The target was a DUF1877 family protein from Nocardia.

Target sequence: MGTVVSFKRVSDAQLAQIVADPDQYWEVIDDPDSAEPSGYLDKAWSGLSDLLMSSGTGINLIADGELIDGSEDLFYWSSALVQRTAEKLRDTSFATLAAHHENASADDELDYLHEYYDVLMKFFGSAATVGSAAVMSMG

Starting nanobody, numbered sequentially along the chain: QVQLQESGGGLVQAGGSLRLSCAASGSTDPIELGGWYRQAPGKQREFVAISLNRRTDYAGSVKGRFTISRDNAKNTVYLQMNSLEPEDTAVYYCNVLLDDRLYWGQGTQVTVSA

The predicted pose of the binder on its target:
């Protein structure tokens, strides 16, 4: 149990629907035929945020998105922000991030974070390639 | 049940200081994330400051003037606002991650007069 973070690519039409009624988010993004990489970070978002904030990347997973009006837990990431984030992630290895951890508890925790850093890199890389915006859900 | 109580807002002259507080009750667990956002009339809610674990980050417009801190014994997040400017006038909202859920405060008005 615990808060999870998930990123989903969104088209302009999907975003308009979400902005008009954020309670429909999960129905709007439901696409069982999607072949796009998962943006699901599980509970790793907290540890990844700590590493990214401490490493000088300029990435802040919690602050960089814009809260969607009428929601409490949906954050919009413009296509320009997605592209800039993908570039920063591409230029930053997990080894570089892990060198900045001061309070990491165990090697198993670092392996867990590494797995989801790869998820994050693949999601943003794919979204940037197609010029997509994204929505981050925290819940 | 977790509840947030924001306080410390009000009217202050430019150059002055205010300290906002966001106290969480209803939980024995410490706050994992505390943040402050603000919303000026006719604008979107914008990021101000965040405290996650032992790290902090700030919006560029407030860096060097505002300081976020936490008191885990009181489950309270603070925003010390110094060198206030009229452009800082907004409703300030805290959020906290506590008991694996994200909670938002109701907002407190800060008004900075010239």
């Amino acid at each position: 149990m615990g808060t999870v973070v998930s990123f989903k690519r969104v088209s302009d039409a999907q975003l308009a629907q979400i902005v008009a009624d954020p309670d429909q988010y999960w129905e709007v993004i439901d696409d069982p035929d999607s072949a796009e990489p998962s943006g699901y970070l599980d509970k790793a978002w907290s540890g990844l945020s700590d590493l990214l904030m401490s490493s000088g990347t300029g990435i802040n997973l919690i602050a960089d998105g814009e809260l969607i009006d009428g929601s409490e837990d949906l954050f919009y990431w413009s296509s320009a922000l997605v592209q800039r984030t993908a570039e920063k992630l591409r230029d930053t290895s997990f080894a570089t991030l892990a060198a900045h951890h001061e309070n990491a508890s165990a090697d198993d925790e670092l392996d867990y974070l590494h797995e989801y850093y790869d998820v994050l890199m693949k999601f943003f890389g794919s979204a940037a390639t197609v010029g997509s915006a994204a929505v981050m859900s925290m819940g | 049940q977790v509840q947030l109580q924001e306080s410390g807002g009000g009217l202050v002259q430019a150059g002055g200081s205010l300290r906002l507080s966001c106290a969480a009750s209803g939980s024995t667990d410490p706050i994992e994330l505390g943040g402050w956002y603000r919303q000026a009339p006719g604008k979107q809610r914008e990021f101000v400051a965040i405290s996650l674990n032992r790290r902090t980050d700030y919006a560029g417009s407030v860096k060097g003037r505002f300081t976020i801190s936490r008191d885990n014994a009181k489950n309270t997040v603070y925003l010390q606002m110094n060198s206030l400017e009229p452009e800082d006038t907004a409703v300030y909202y805290c959020n906290v991650l506590l008991d694996d859920r994200l909670y938002w405060g109701q907002g407190t008005q800060v008004t900075v007069s010239a």

Every structure and every effect on binding described here came from computation, with nothing measured in an experiment.

The first design changed L to F at position 52, in the binder's CDR2, where leucine rested against the target's W45. Given this substitution, the model expected diminished binding. It could not place the variant reliably on the target, so the reason stayed uncertain, but a rigid ring may have been too bulky beside the tryptophan.

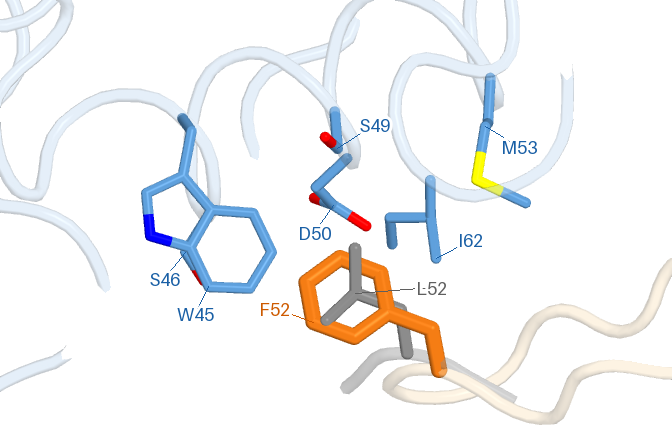
L to F at position 52 near target W45 and I62, with the old side chain gray, the new one orange and target residues blue. Dashes in these pictures mark polar contacts in a single prediction; a bond that most other predictions lack is treated as absent in the text.

Next came D to N at position 57, a CDR2 aspartate that hydrogen-bonded to the target's N60. In comparison to the parent sequence, this binder showed a loss of predicted affinity. The asparagine only grazed target M53 and N60, so the neutral amide probably gave up the hydrogen bond without offering enough in return.

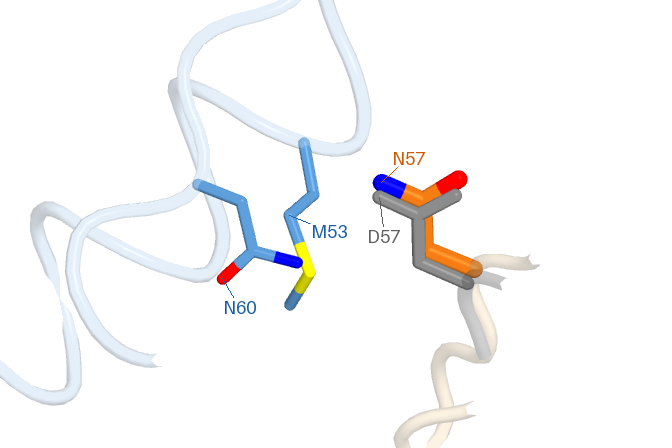
D to N at position 57, with target M53 and N60.

Then two substitutions came together, T to S at position 56 in CDR2 and Y to K at position 103 in CDR3. The threonine had just brushed the target's M53, and the tyrosine had no lasting contact. Provided both were present, the binder's modelled hold tightened greatly, and this became the parent sequence. Neither new residue touched the target steadily, although binder Q44 now met target E66 and binder N53 hydrogen-bonded to target S46. The benefit may have been indirect, and neither substitution could be credited alone.

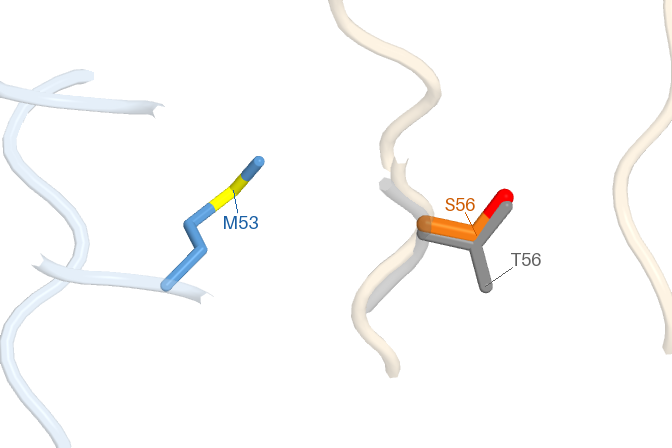
T to S at position 56, with target M53.

On that new parent, D to E at position 57 lengthened the side chain that bonded to the target's N60. It seemed from the prediction that this variant bound less strongly. Glutamate lay against target M53 and lost the hydrogen bond, and a new salt bridge from binder K103 to target E72 did not compensate. Keeping the negative charge was apparently not enough.

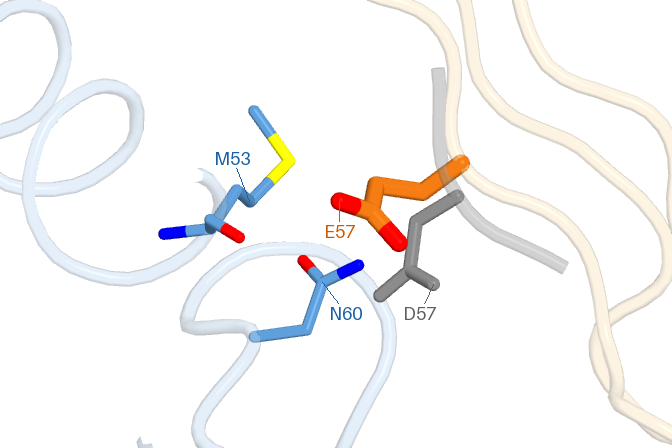
D to E at position 57, with target M53 and N60.

In CDR3, D to G at position 100 was paired with L to V at position 102. The aspartate had touched the target's G2 and hydrogen-bonded to its backbone, while the leucine lay against target F75 and M138. Together these substitutions weakened predicted binding severely. No dependable arrangement of the complex emerged. Shortening both side chains may have stripped the loop of its supports, though their shares could not be separated.

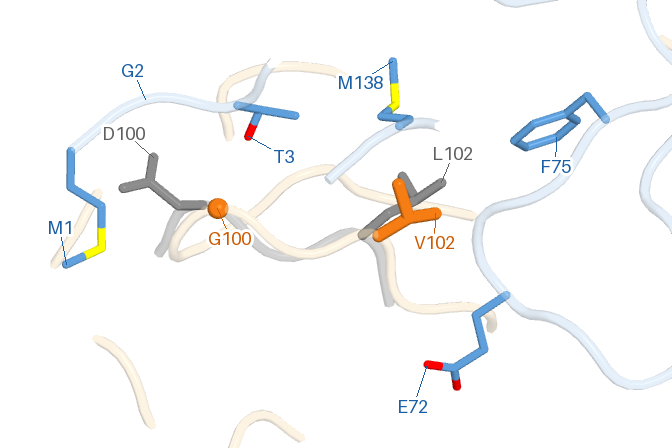
D to G at position 100 and L to V at position 102, with target G2, F75 and M138.

Another design combined R to K at position 54 in CDR2 with L to Q at position 97 in CDR3. The arginine had scarcely reached the target's N103, whereas the leucine sat against target T3 and W45. Computed affinity following these substitutions turned out far lower. Lysine found no steady partner. Glutamine kept the leucine's neighbours and hydrogen-bonded to T3, but binder D100 lost target G2. A polar amide beside W45 was a plausible culprit, though this pair could not establish that.

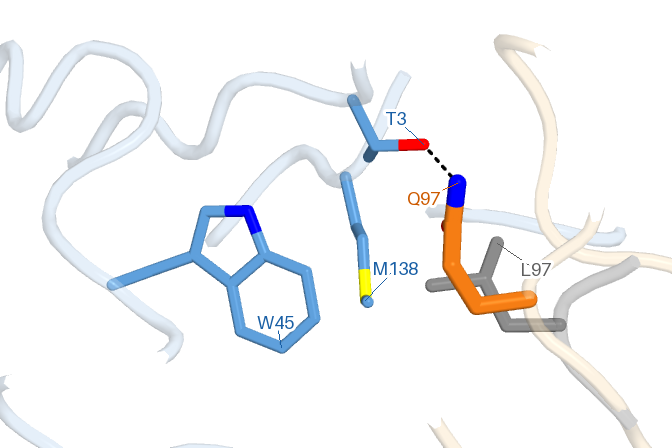
L to Q at position 97, with target T3 and W45.

With D to Y at position 100, a ring replaced the aspartate that bonded to the backbone of the target's G2. Given this substitution, the model expected reduced binding. Tyrosine leaned on target M1 and G2 without that hydrogen bond, suggesting that bulk was a poor trade for a short polar side chain at the target's N-terminus.

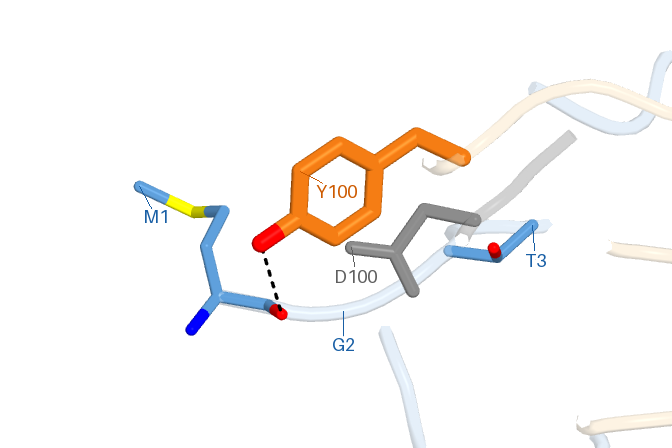
D to Y at position 100, with target M1, G2 and T3.

Back in CDR2, I to M at position 50 altered a residue that nestled against the target's I62. Compared with the parent sequence, this binder showed a gain in predicted affinity, and it was carried forward. Methionine kept I62 and also reached target M53, while binder R101 formed a salt bridge with target E72. The longer, unbranched side chain probably covered this hydrophobic patch more fully.

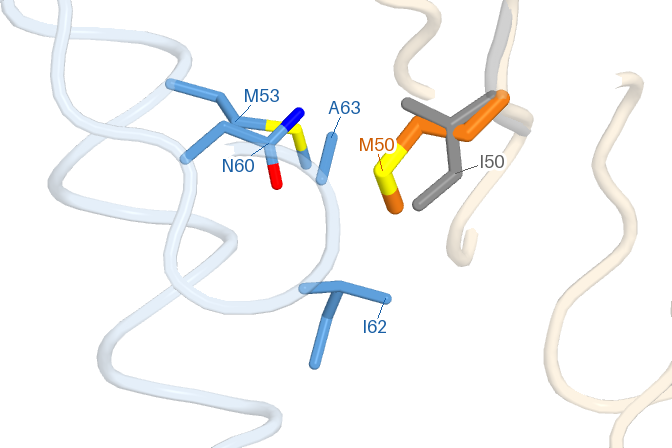
I to M at position 50, with target M53 and I62.

The following design made M to R at position 50 and R to N at position 55, both in CDR2. The methionine had spanned the target's M53 and I62, and the arginine had touched target S54 and formed a salt bridge with D50. Provided both substitutions were present, the modelled hold loosened drastically. The binder's position became uncertain. Putting charge on a hydrophobic patch and removing a salt bridge could each have contributed.

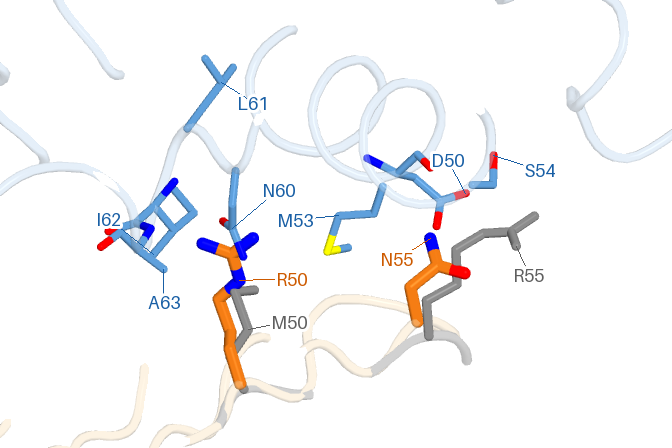
M to R at position 50 and R to N at position 55, overlaid on the parent's pose, with target D50, M53 and I62.

L to Q at position 97 then appeared alone, again replacing the leucine against the target's T3 and W45. This variant seemed, by computation, to bind far less strongly than the parent sequence. Glutamine once more touched both and hydrogen-bonded to T3, but binder R101 lost target E72 and binder W104 lost target F75. This substitution was thus costly by itself, probably because a hydrogen bond could not replace nonpolar contact with the tryptophan.

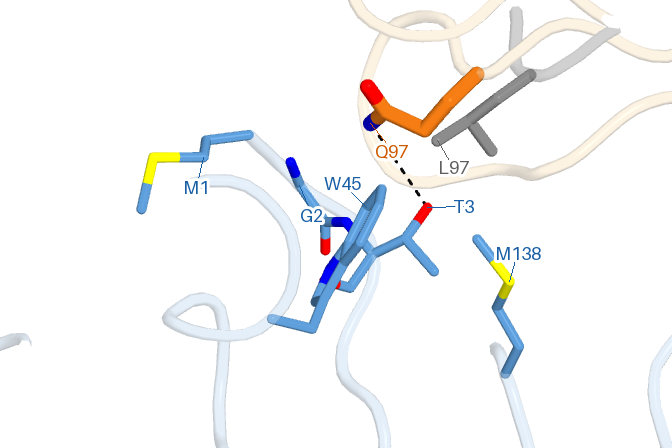
L to Q at position 97, with target T3, W45 and M138.

Further along CDR3, L to Y at position 102 exchanged the leucine lying on the target's F75 and M138. The substitution weakened predicted binding. Tyrosine kept M138 and left F75 for target T3, to which its backbone hydrogen-bonded. Meanwhile binder L52 lost target W45 and binder L97 lost T3, so accommodating the ring may have shifted the binder.

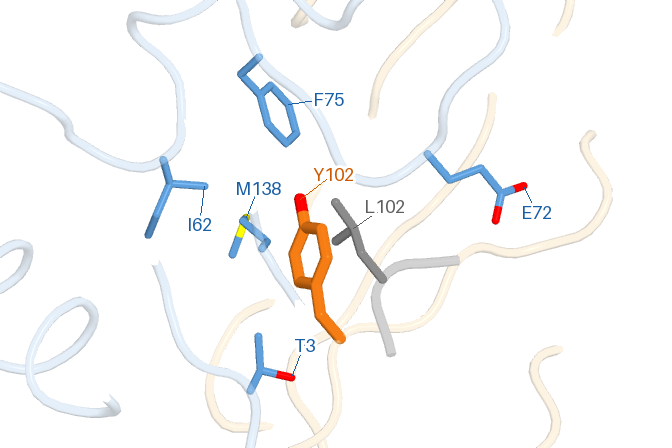
L to Y at position 102, with target T3, F75 and M138.

The next pair was L to W at position 33, in CDR1, and D to K at position 57. The leucine had bridged the target's W45 and I62, and the aspartate had bonded to target N60. Predicted affinity following these substitutions turned out much lower. The model settled on no trustworthy complex, leaving crowding by the tryptophan and the charge reversal as possible causes.

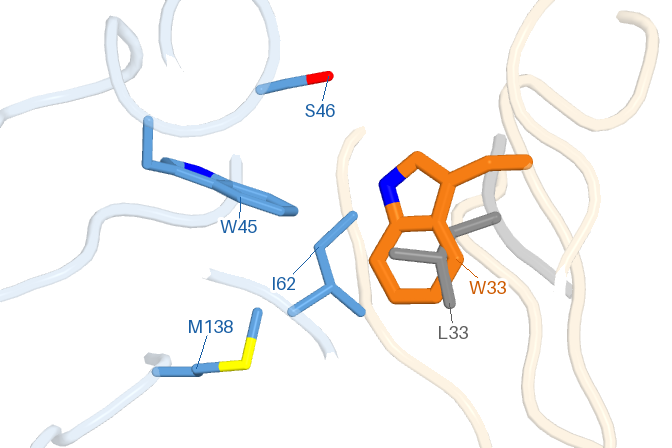
L to W at position 33, with target W45 and I62.

R to Y at position 55 replaced the arginine that met the target's S54 and paired with D50. Given this substitution, the model expected poorer binding. Tyrosine rested on target M53 and S54, but the salt bridge was gone, and binder L33 lost target W45. Positive charge seemed to suit this acidic neighbourhood better than a neutral ring.

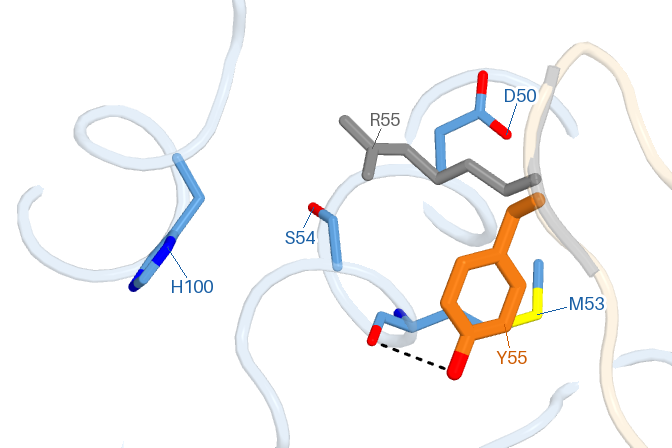
R to Y at position 55, with target D50, M53 and S54.

Then came D to Q at position 100, where the aspartate in this parent simply touched the target's G2. In comparison to the parent sequence, the binder showed essentially no change in predicted affinity, and the aspartate stayed. Glutamine contacted target M1 and G2 and hydrogen-bonded to the M1 backbone. A neutral polar group able to reach the backbone apparently served about as well as an acid.

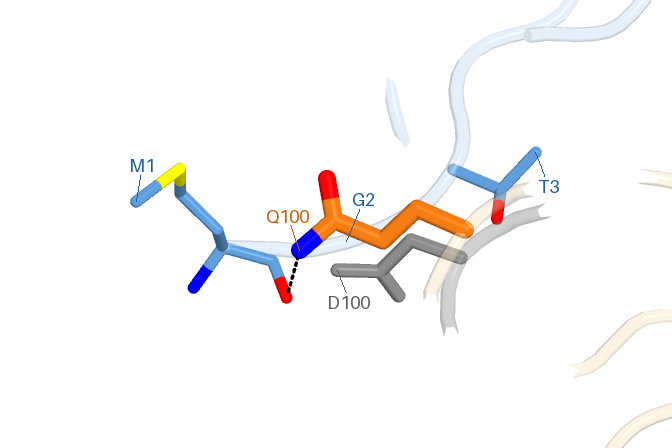
D to Q at position 100, with target M1, G2 and T3.

In CDR1, L to Y at position 33 changed the leucine between the target's W45 and I62. With tyrosine present, the modelled hold loosened. The ring kept I62 but lost W45, and more distant contacts with target E66, E72 and F75 also disappeared. A large aromatic residue probably fitted this space less well than leucine.

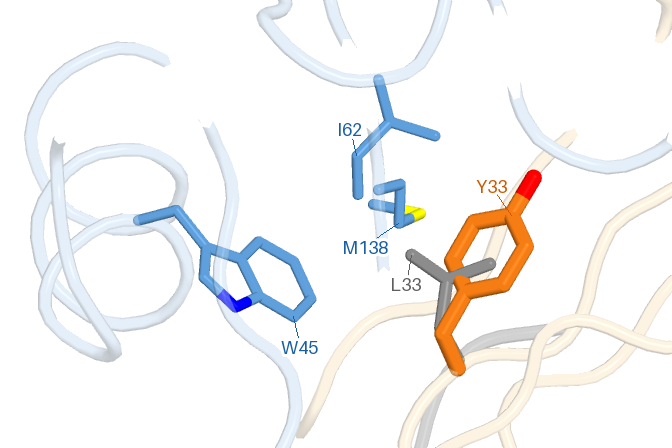
L to Y at position 33, with target W45, I62 and M138.

D to Y at position 57 again replaced the hydrogen-bonding partner of the target's N60. It seemed from the model that this variant bound more strongly, and it became the parent sequence. Tyrosine lay against target M53 and D50 and hydrogen-bonded to D50. Binder K103 also gained a salt bridge to target E72, while binder R54 lost one to target E102. Unlike asparagine or glutamate, tyrosine supplied both a broad nonpolar face and a replacement hydrogen bond, which probably outweighed leaving N60.

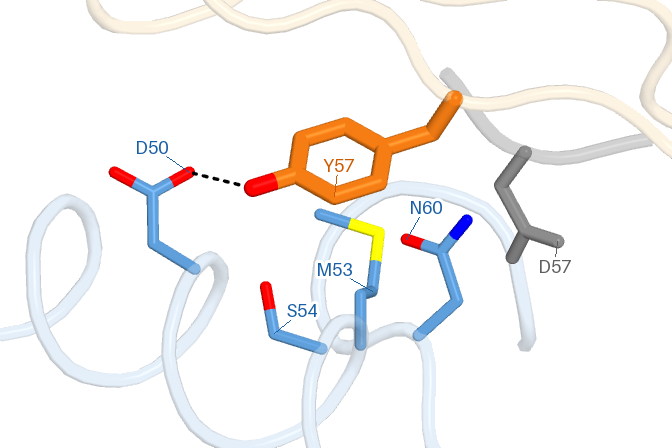
D to Y at position 57, with target D50, M53 and N60.

L to S at position 52 shortened the side chain resting on the target's W45. This substitution weakened predicted binding sharply, and the binder could not be placed with any certainty. Serine presumably left the tryptophan poorly covered. Since phenylalanine had also fared worse, the position seemed to need both leucine's nonpolar character and its shape.

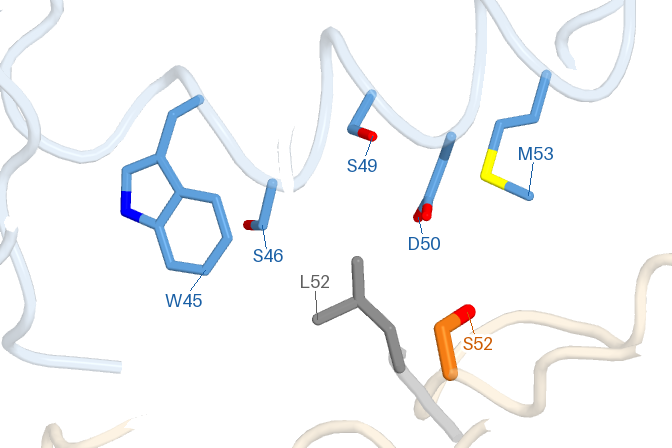
L to S at position 52, with target W45 and S46.

The best design overall carried I to M at position 50, T to S at position 56, D to Y at position 57 and Y to K at position 103. Its interface was modelled with confidence, and its predicted binding was far better than that of the starting nanobody.

Final sequence: QVQLQESGGGLVQAGGSLRLSCAASGSTDPIELGGWYRQAPGKQREFVAMSLNRRSYYAGSVKGRFTISRDNAKNTVYLQMNSLEPEDTAVYYCNVLLDDRLKWGQGTQVTVSA

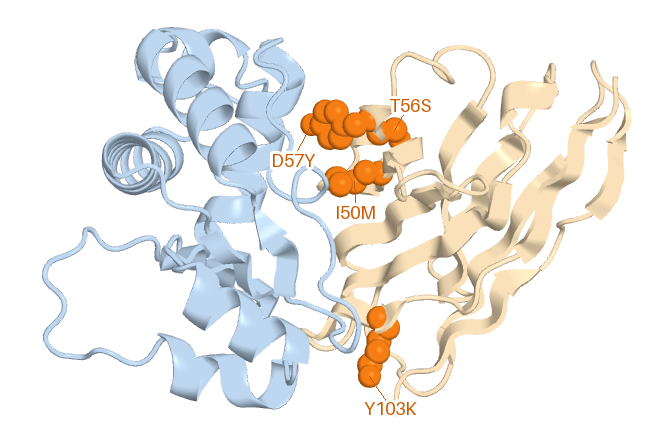
The whole final complex, with the target pale blue, the binder pale orange and side chains that differ from the start as orange spheres.

For this target, the predictions favored medium-sized aliphatic side chains around W45, supplied by binder L33, L52 and L97. They favored binder M50 across target M53 and I62, and binder Y57 covering M53 while hydrogen-bonding to target D50. Binder L102 and W104 shared target F75, with framework residues Y37 and F47 against target A63.

Around this core, the predictions favored polar and charged partners. Binder R55 paired with target D50 in earlier designs and with E102 in the final one. Binder K103 ended up paired with target E72, although its contribution was never isolated. Aspartate or glutamine at position 100 suited the target's N-terminus. The substitutions to avoid, as modelled, were aromatic rings at binder positions 33, 52, 55, 100 and 102, polar residues at 52 and 97, and asparagine or glutamate at 57.